# Editing a nanobody against a Streptomyces CATRA-associated small protein

The starting design was a 114-residue nanobody set against two helical stretches and a loop of a CATRA-Associated Small Protein domain-containing protein from Streptomyces.

Target (possibly one domain of the protein): MNDDRWARAAEDALTVLELLPDMEATPQEWARVEQLLATAVETAADRRDAEALTAAIREVKDLTGAYHGPARLPEQPPQPPGPPVLDRIPKLVQKIGRLLPGSDA

Starting nanobody: DVQLQESGGGLVQAGGSLRLSCAASGSSERLIIMGWWRQAPGKEREFVARIILAKYPELADSVKGRFTISIDSAENTLALQMNRLKPEDTAVYYCFAYRSAEYWGQGTQVTVSS

Backbone model:
Amino acid sequence: MNDDRWARAAEDALTVLELLPDMEATPQEWARVEQLLATAVETAADRRDAEALTAAIREVKDLTGAYHGPARLPEQPPQPPGPPVLDRIPKLVQKIGRLLPGSDA
Amino acid sequence: DVQLQESGGGLVQAGGSLRLSCAASGSSERLIIMGWWRQAPGKEREFVARIILAKYPELADSVKGRFTISIDSAENTLALQMNRLKPEDTAVYYCFAYRSAEYWGQGTQVTVSS
């Protein structure tokens, strides 16, 4: 069984998903994050596609780790994620976690 | 690296409750998954419950509504609260943990008499 590449991608994805509720991003960035979670991340998990999962999670990290600098405009400050992102996290964590080793001692 | 020690097994009458505990030691690094599996005599080991990142529980259909899984972060212990026990729940219960490798406890016997 060669689970190392998948296991590493899945563990990284779980770590990023756990951190998202504590992060701040613009509303536009959160909308893109939601799209990535609903499509690219979920599809990569369904297919056990380690490379696709890594790429999708890298984009999530880039969006939520982006340097916003000093306030550029007072009307669009970074903010925590809203329900569309928050509601997807538990389902994805459970889906990805089911694909990690957890049986066959 | 990681050592798991189960406790709380025993004999109980049907309808009763037990609480299993599993203490993790040997590493201060974070465990990603912790959980419980069980094996009855003559049967294959089966999934009971897991908790991912100490936040996201998942239970087998056969125990939903009766069992609860949790982690006590102050004591770094995994717990399985088992209510409304049935004779079919009789098994050796194994604590399980995962972080880059699988770790298993030695098991604790749960016996449910009718």

Numbering runs sequentially along each chain, without an antibody scheme. All structures and binding changes here were predicted by computation, and none was observed experimentally.

The nanobody's CDR1 and CDR3 reached the target helix carrying Glu11 and Glu18. CDR2 bridged that helix and the one running through Pro90 to Arg98, while CDR3, CDR1 and framework Trp37 met the target's Leu100 to Ser103 loop. Each design below edited the nanobody and was compared with the baseline, the best design up to that point.

## 1. p.Tyr56Gln

Tyr56 in CDR2 lay against the target's Pro90 and Val93. With glutamine, the design ranked worse. No reliable binding geometry emerged, but a flexible amide is probably a poor substitute for a ring on this nonpolar patch.

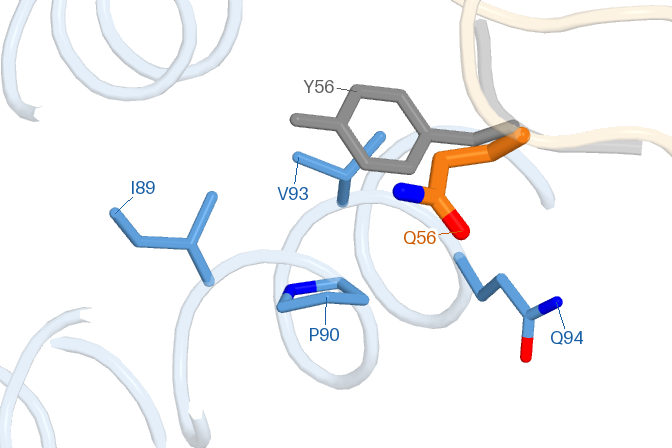
Close-up of p.Tyr56Gln with target Ile89, Pro90, Val93 and Gln94, showing the old side chain in gray, the new in orange and target residues in blue. Each close-up shows one of several predicted models, with close polar atoms joined by dashes; the text follows the consensus of the predictions, so the two can differ.

## 2. p.Arg50Ile

Arg50 in CDR2 only grazed the target's Arg98. Predicted affinity decreased with isoleucine, and the complex could not be placed confidently. Removing a like charge might have seemed helpful, and that faint contact does not explain the loss.

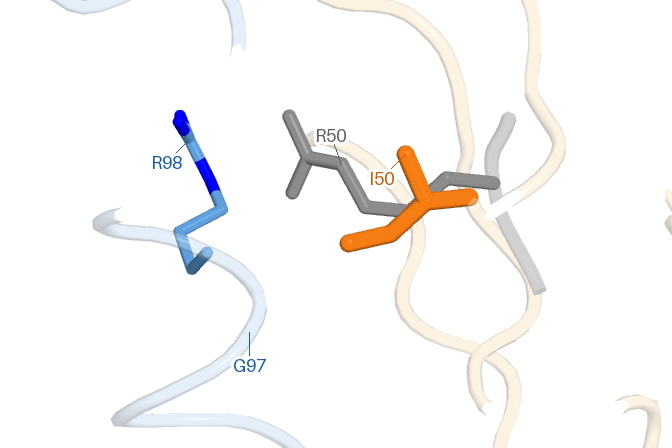
The p.Arg50Ile edit with target Gly97 and Arg98.

## 3. p.Ile33Leu

Ile33 in CDR1 rested on the target's Leu100. Leucine left the ranking about the same. It merely brushed target Gly97, Leu100 and Ser103. The nanobody's Tyr56 gained contact with target Ile89, while Ile32 lost target Glu11 and Trp37 lost its hydrogen bond to the target's Gly102 backbone. The isomer seemed tolerated despite this reshuffling, but was not kept.

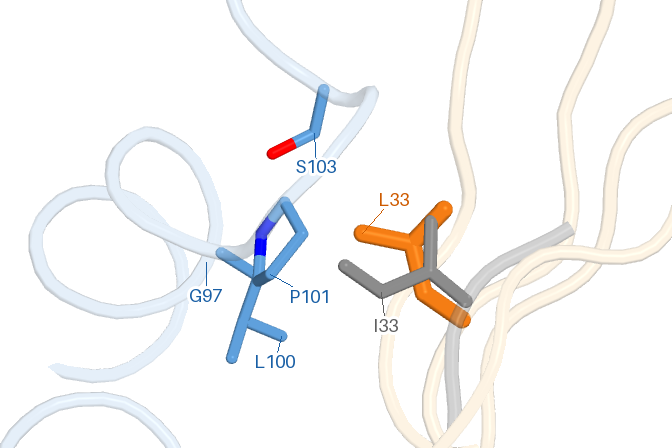
The p.Ile33Leu edit with target Gly97, Leu100, Pro101 and Ser103.

## 4. p.Pro57Val + p.Arg99Gln

Pro57 in CDR2 hydrogen-bonded through its backbone to the target's Gln94, and Arg99 in CDR3 had no stable partner on the target. Predicted affinity increased, and both edits entered the baseline.

Val57 preserved the backbone bond, and Gln99 made no lasting contact. The nanobody's Ile33 and Tyr56 picked up target Gly97 and Ile89 respectively, while Trp37 stopped packing against target Gly102. The loops may have settled differently, but neither edit can be credited alone.

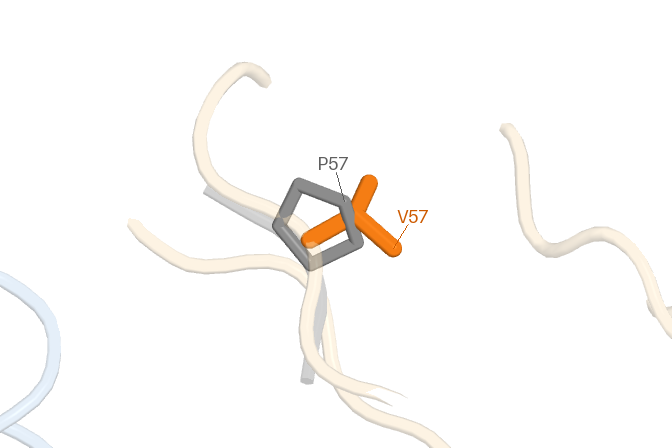
The p.Pro57Val edit, with no target residue near enough to draw.

## 5. p.Phe96Tyr

Phe96 in CDR3 sat against the target's Gly102. Tyrosine made no appreciable difference to predicted affinity, so phenylalanine stayed. Tyr96 kept the packing and added hydrogen bonds to the target's Ser103 and Pro101 backbone, which perhaps only replaced bonds to water.

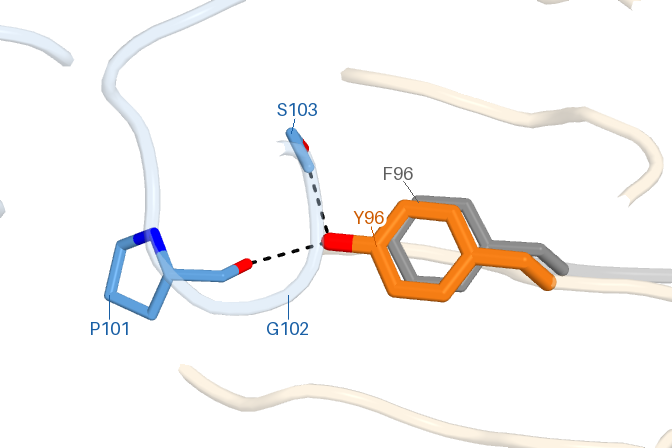
The p.Phe96Tyr edit with target Pro101, Gly102 and Ser103.

## 6. p.Ser100Tyr

The backbone of CDR3's Ser100 hydrogen-bonded to the target's Glu11. The tyrosine variant ranked worse, and its placement was uncertain. Tyrosine has the same backbone groups, so its bulk may have been the problem.

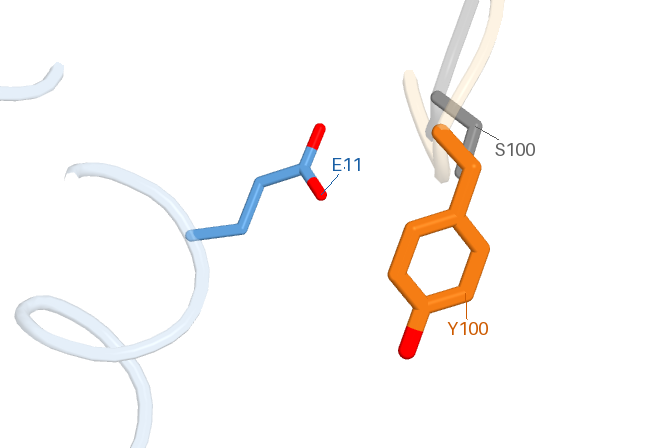
The p.Ser100Tyr edit with target Glu11.

## 7. p.Leu53Ile

Leu53 in CDR2 nestled against the target's Leu14 and Glu18. Isoleucine decreased predicted affinity and yielded no trustworthy pose. As the isomers are similarly hydrophobic, shape probably mattered: isoleucine branches closer to the backbone.

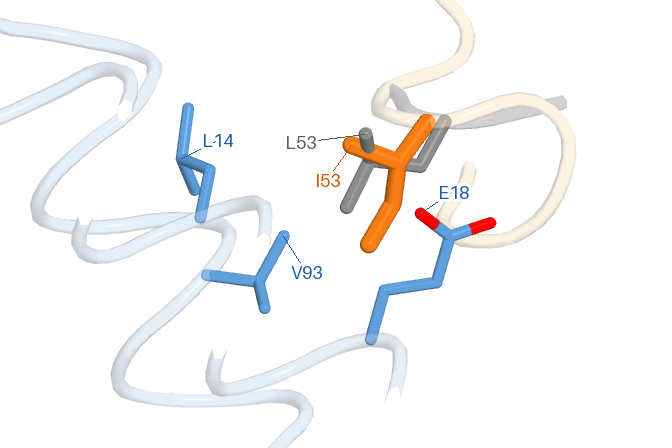
The p.Leu53Ile edit with target Leu14, Glu18 and Val93.

## 8. p.Tyr56Pro

In this baseline, the nanobody's Tyr56 covered target Ile89, Pro90 and Val93. Proline ranked far worse, with no dependable docking. Like glutamine, it removed the aromatic surface, and it may also have distorted CDR2.

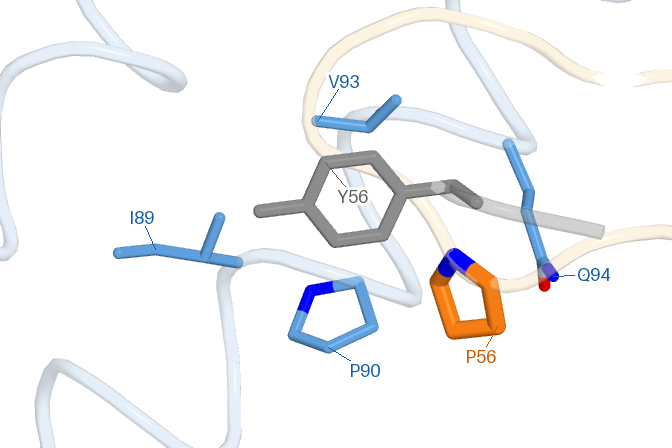
The p.Tyr56Pro variant laid onto the baseline pose, with target Ile89, Pro90, Val93 and Gln94.

## 9. p.Ile32Pro

Ile32 in CDR1 leaned on the target's Glu11. Predicted affinity decreased sharply with proline, and the binding mode was unresolved. Proline lacks a backbone NH and restricts the chain, so it may have disturbed both local packing and loop shape.

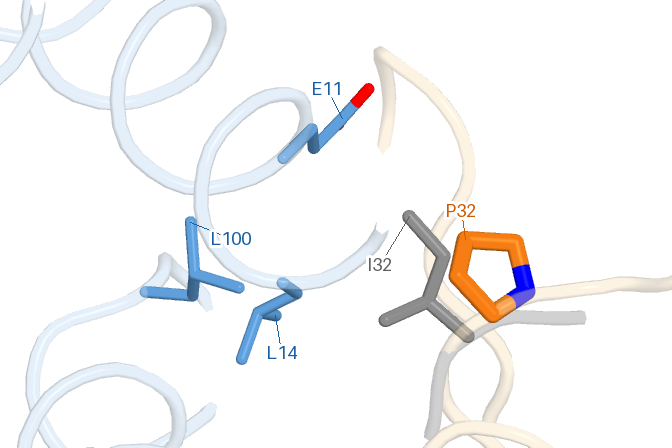
The p.Ile32Pro edit with target Glu11, Leu14 and Leu100.

## 10. p.Arg30Tyr + p.Ser100Asp

Arg30 in CDR1 formed a salt bridge with target Glu18, and the backbone of Ser100 in CDR3 bonded to target Glu11. Together the edits ranked worse. Tyr30 hydrogen-bonded to Glu18 in place of the salt bridge, while Asp100 only skimmed target Arg8 and Glu11. Losing a charge pair and putting an acid near Glu11 were both plausible costs, which this design could not separate.

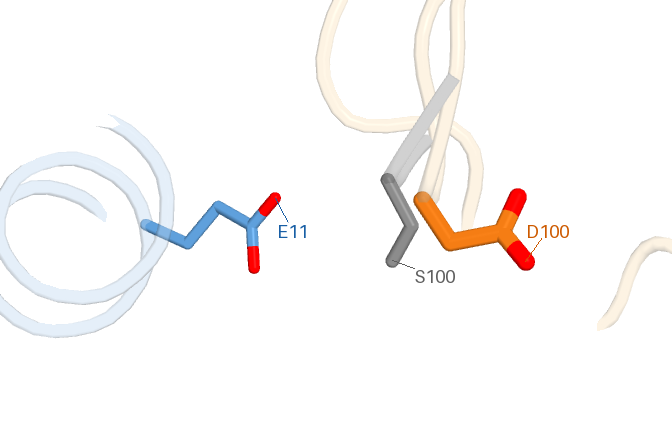
The p.Ser100Asp edit with target Glu11.

## 11. p.Leu53Tyr

The nanobody's Leu53 contacted target Leu14 and Glu18. Swapping in tyrosine decreased predicted affinity. The ring kept both contacts and also packed against and hydrogen-bonded to target Thr15, but the nanobody's Ser100 lost its backbone bond to target Glu11. The larger residue may have shifted the fit along this helix.

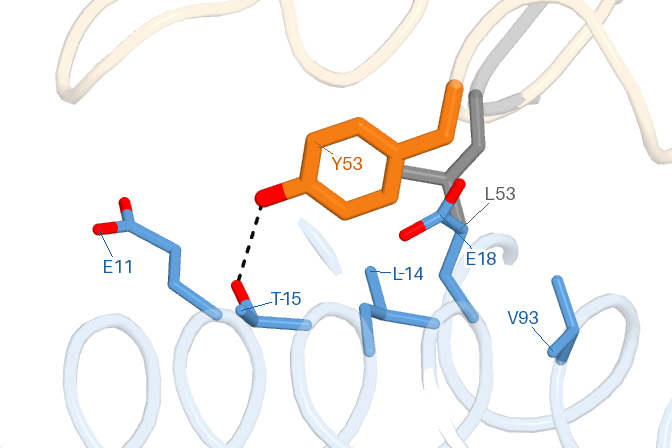
The p.Leu53Tyr edit with target Glu11, Leu14, Thr15, Glu18 and Val93.

## 12. p.Leu53Lys

Here lysine replaced the CDR2 leucine lying on target Leu14 and Glu18. The design ranked far worse and had no convincing pose. Although Glu18 offered an opposite charge, lysine likely suited the greasy Leu14 surface poorly. All three replacements suggested a need for leucine's shape and nonpolar character.

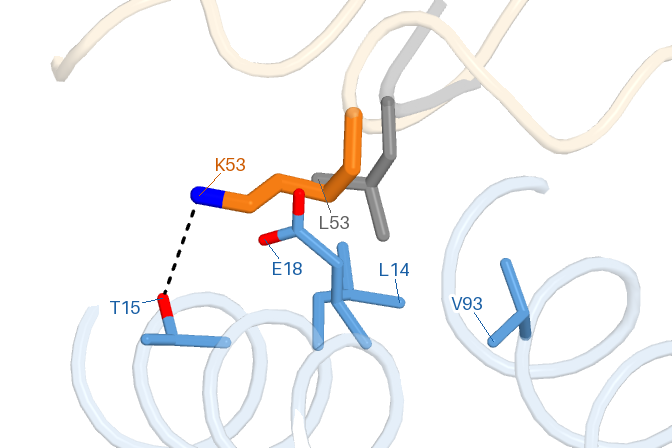
The p.Leu53Lys edit with target Leu14, Thr15, Glu18 and Val93.

## 13. p.Tyr98His

Tyr98 in CDR3 hydrogen-bonded to target Glu11 and packed against Glu11, Leu100 and Pro101. Histidine brought a large decrease in predicted affinity, leaving the complex poorly defined. The shorter, more polar side chain probably could not serve both the target's helix and its loop.

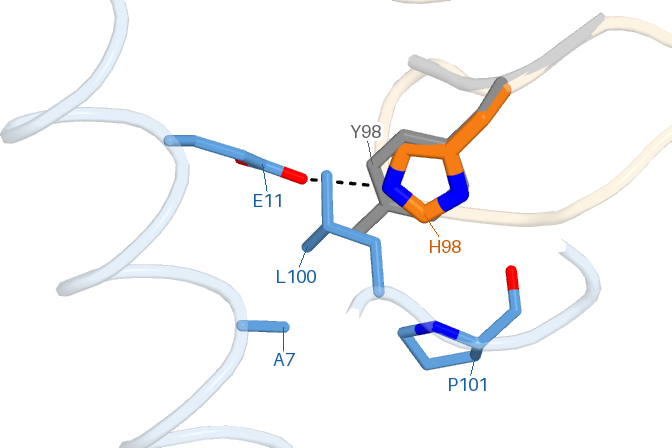
The p.Tyr98His edit with target Ala7, Glu11, Leu100 and Pro101.

## 14. p.Ala101Arg

Ala101 in CDR3 had no persistent contact with the target. The arginine variant ranked better and became the baseline. Arg101 found no steady partner either, and the nanobody's Ser100 lost its backbone bond to target Glu11, so the contacts leave the gain unexplained.

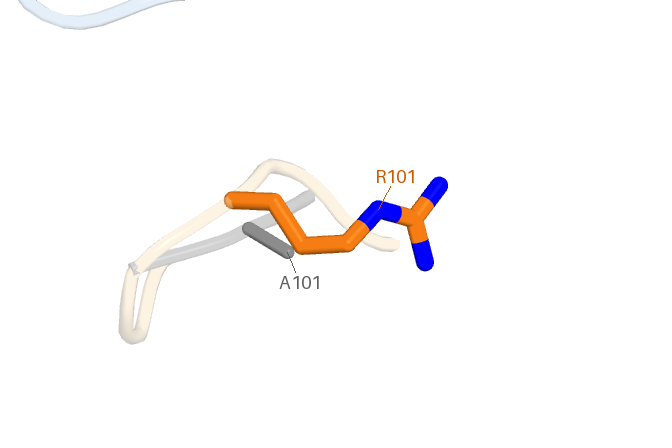
The p.Ala101Arg edit, with no target residue near enough to draw.

## 15. p.Glu102Asp

Glu102 in CDR3 pressed against target Pro101 and Gly102 and hydrogen-bonded to the latter's backbone. Predicted affinity was essentially unchanged with aspartate, which was not adopted. The shorter acid hardly reached either residue, and the nanobody's Trp37 lost a contact with target Ala105. These peripheral interactions apparently contributed little.

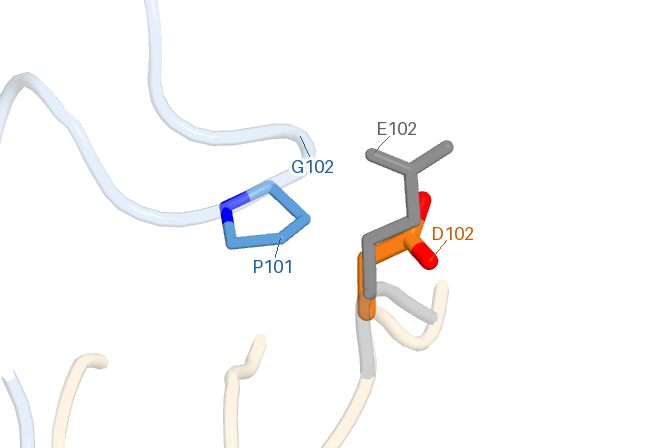
The p.Glu102Asp edit with target Pro101 and Gly102.

## 16. p.Ile33Met

The nanobody's Ile33 now touched target Gly97 and Leu100. Methionine increased predicted affinity and was carried forward. It packed against Leu100 alone, while the nanobody's Arg50 settled against target Arg98 and Trp37 lost target Ala105. Since leucine had been neutral on an earlier baseline, the flexible, unbranched chain may have fitted better than either branched one.

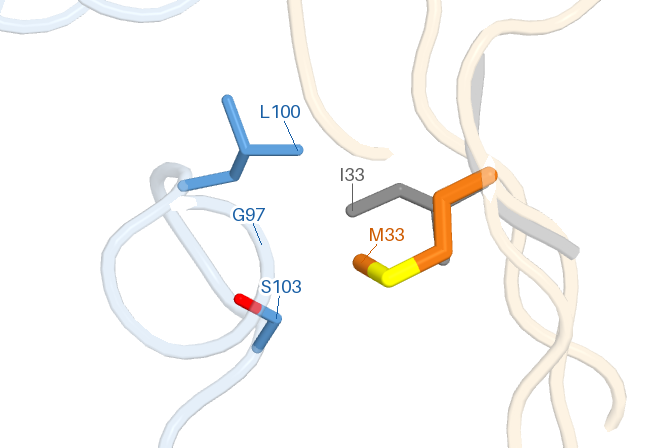
The p.Ile33Met edit with target Gly97, Leu100 and Ser103.

## 17. p.Ile52Val

Ile52 in CDR2 rested against target Val93. With valine, the design ranked worse. Val52 touched both Leu14 and Val93 of the target, and the nanobody's Met33 and Trp37 gained target Ser103 and Ala105 respectively. The added contacts do not explain the decline, though a smaller side chain may have filled the space less snugly.

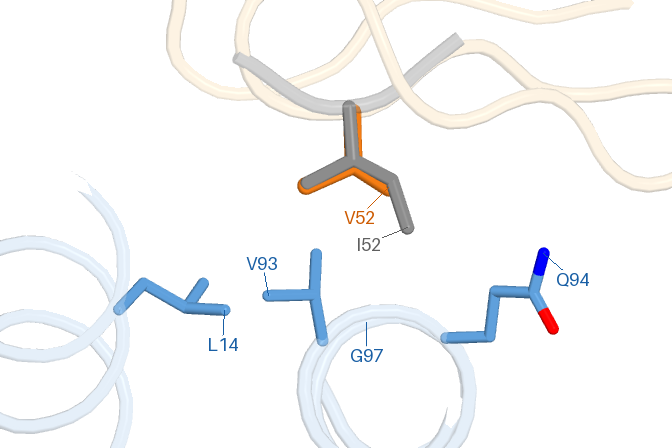
The p.Ile52Val edit with target Leu14, Val93, Gln94 and Gly97.

## 18. p.Ile52His + p.Phe96Glu

The nanobody's Ile52 lay on target Val93, and its Phe96 on target Gly102 and Ser103. Predicted affinity decreased steeply, and no credible arrangement was found. Both edits replaced nonpolar packing residues with polar or charged ones, so either or both could have been responsible.

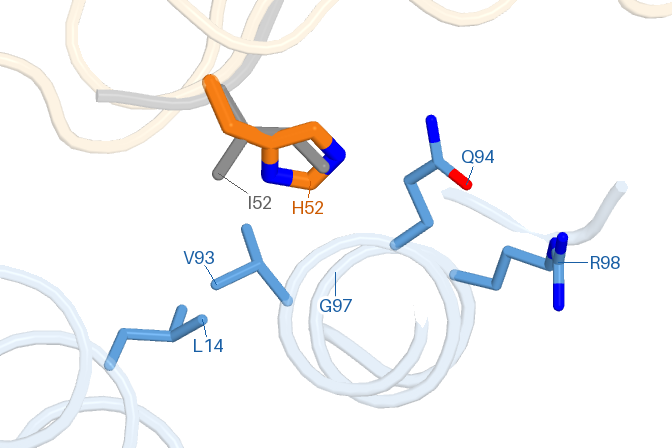
The p.Ile52His edit laid onto the baseline pose, with target Leu14, Val93, Gln94, Gly97 and Arg98.

## 19. p.Ala54Glu

Ala54 in CDR2 did not consistently touch the target. Glutamate ranked about level with the baseline and was not retained. It also stayed clear of the target, which probably explains why the charge was tolerated.

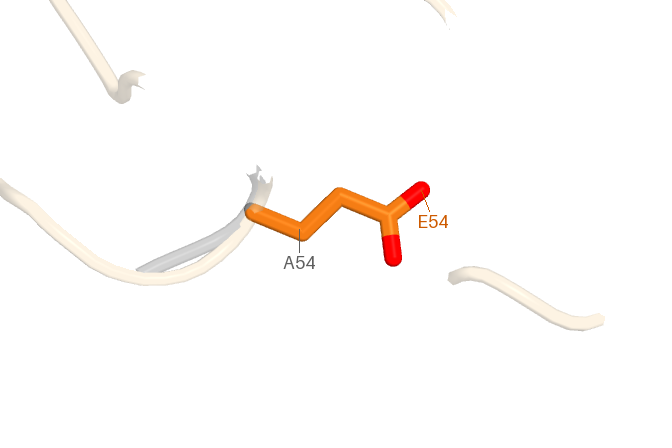
The p.Ala54Glu edit, with no target residue near enough to draw.

## The resulting design and what the target favored

Design 16 was the best overall, carrying p.Ile33Met + p.Pro57Val + p.Arg99Gln + p.Ala101Arg. It ranked far better than the start, and its predicted interface was moderately confident.

Final nanobody: DVQLQESGGGLVQAGGSLRLSCAASGSSERLIMMGWWRQAPGKEREFVARIILAKYVELADSVKGRFTISIDSAENTLALQMNRLKPEDTAVYYCFAYQSREYWGQGTQVTVSS

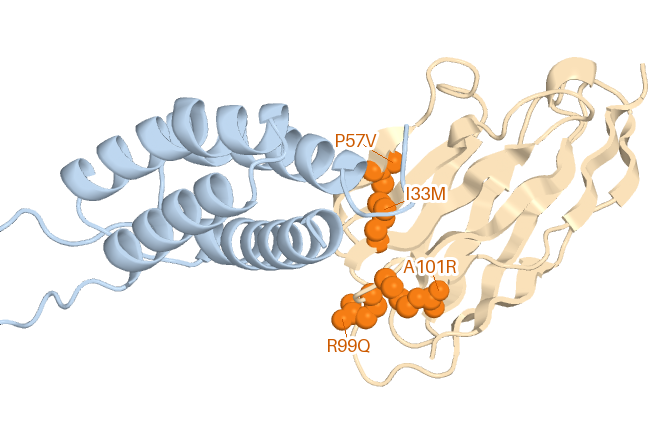
The final complex, with the target in pale blue, the nanobody in pale orange and side chains differing from the start as orange spheres.

The predictions favored nonpolar, closely fitting side chains over the target's Leu14, Pro90 and Val93: the nanobody's Ile52, Leu53 and Tyr56. Its Tyr98 tied target Glu11 to the loop at Leu100 and Pro101, and Met33 was the preferred partner tried for target Leu100. Either phenylalanine or tyrosine served at nanobody position 96.

Around this core, the modelled nanobody kept salt bridges from Arg30 to target Glu18 and from Glu58 to target Arg98, though neither was tested alone. The predictions also favored retaining its Arg50, Ile32 and small Ser100, along with Arg101 and the Val57 and Gln99 pair, whose benefits were not traced to direct side-chain contacts.

They argued against proline at nanobody positions 32 and 56, histidine at 98, and charged or polar replacements on the nonpolar patch. Even conservative edits at 52 and 53 lowered predicted affinity, and extra contacts did not guarantee a better design.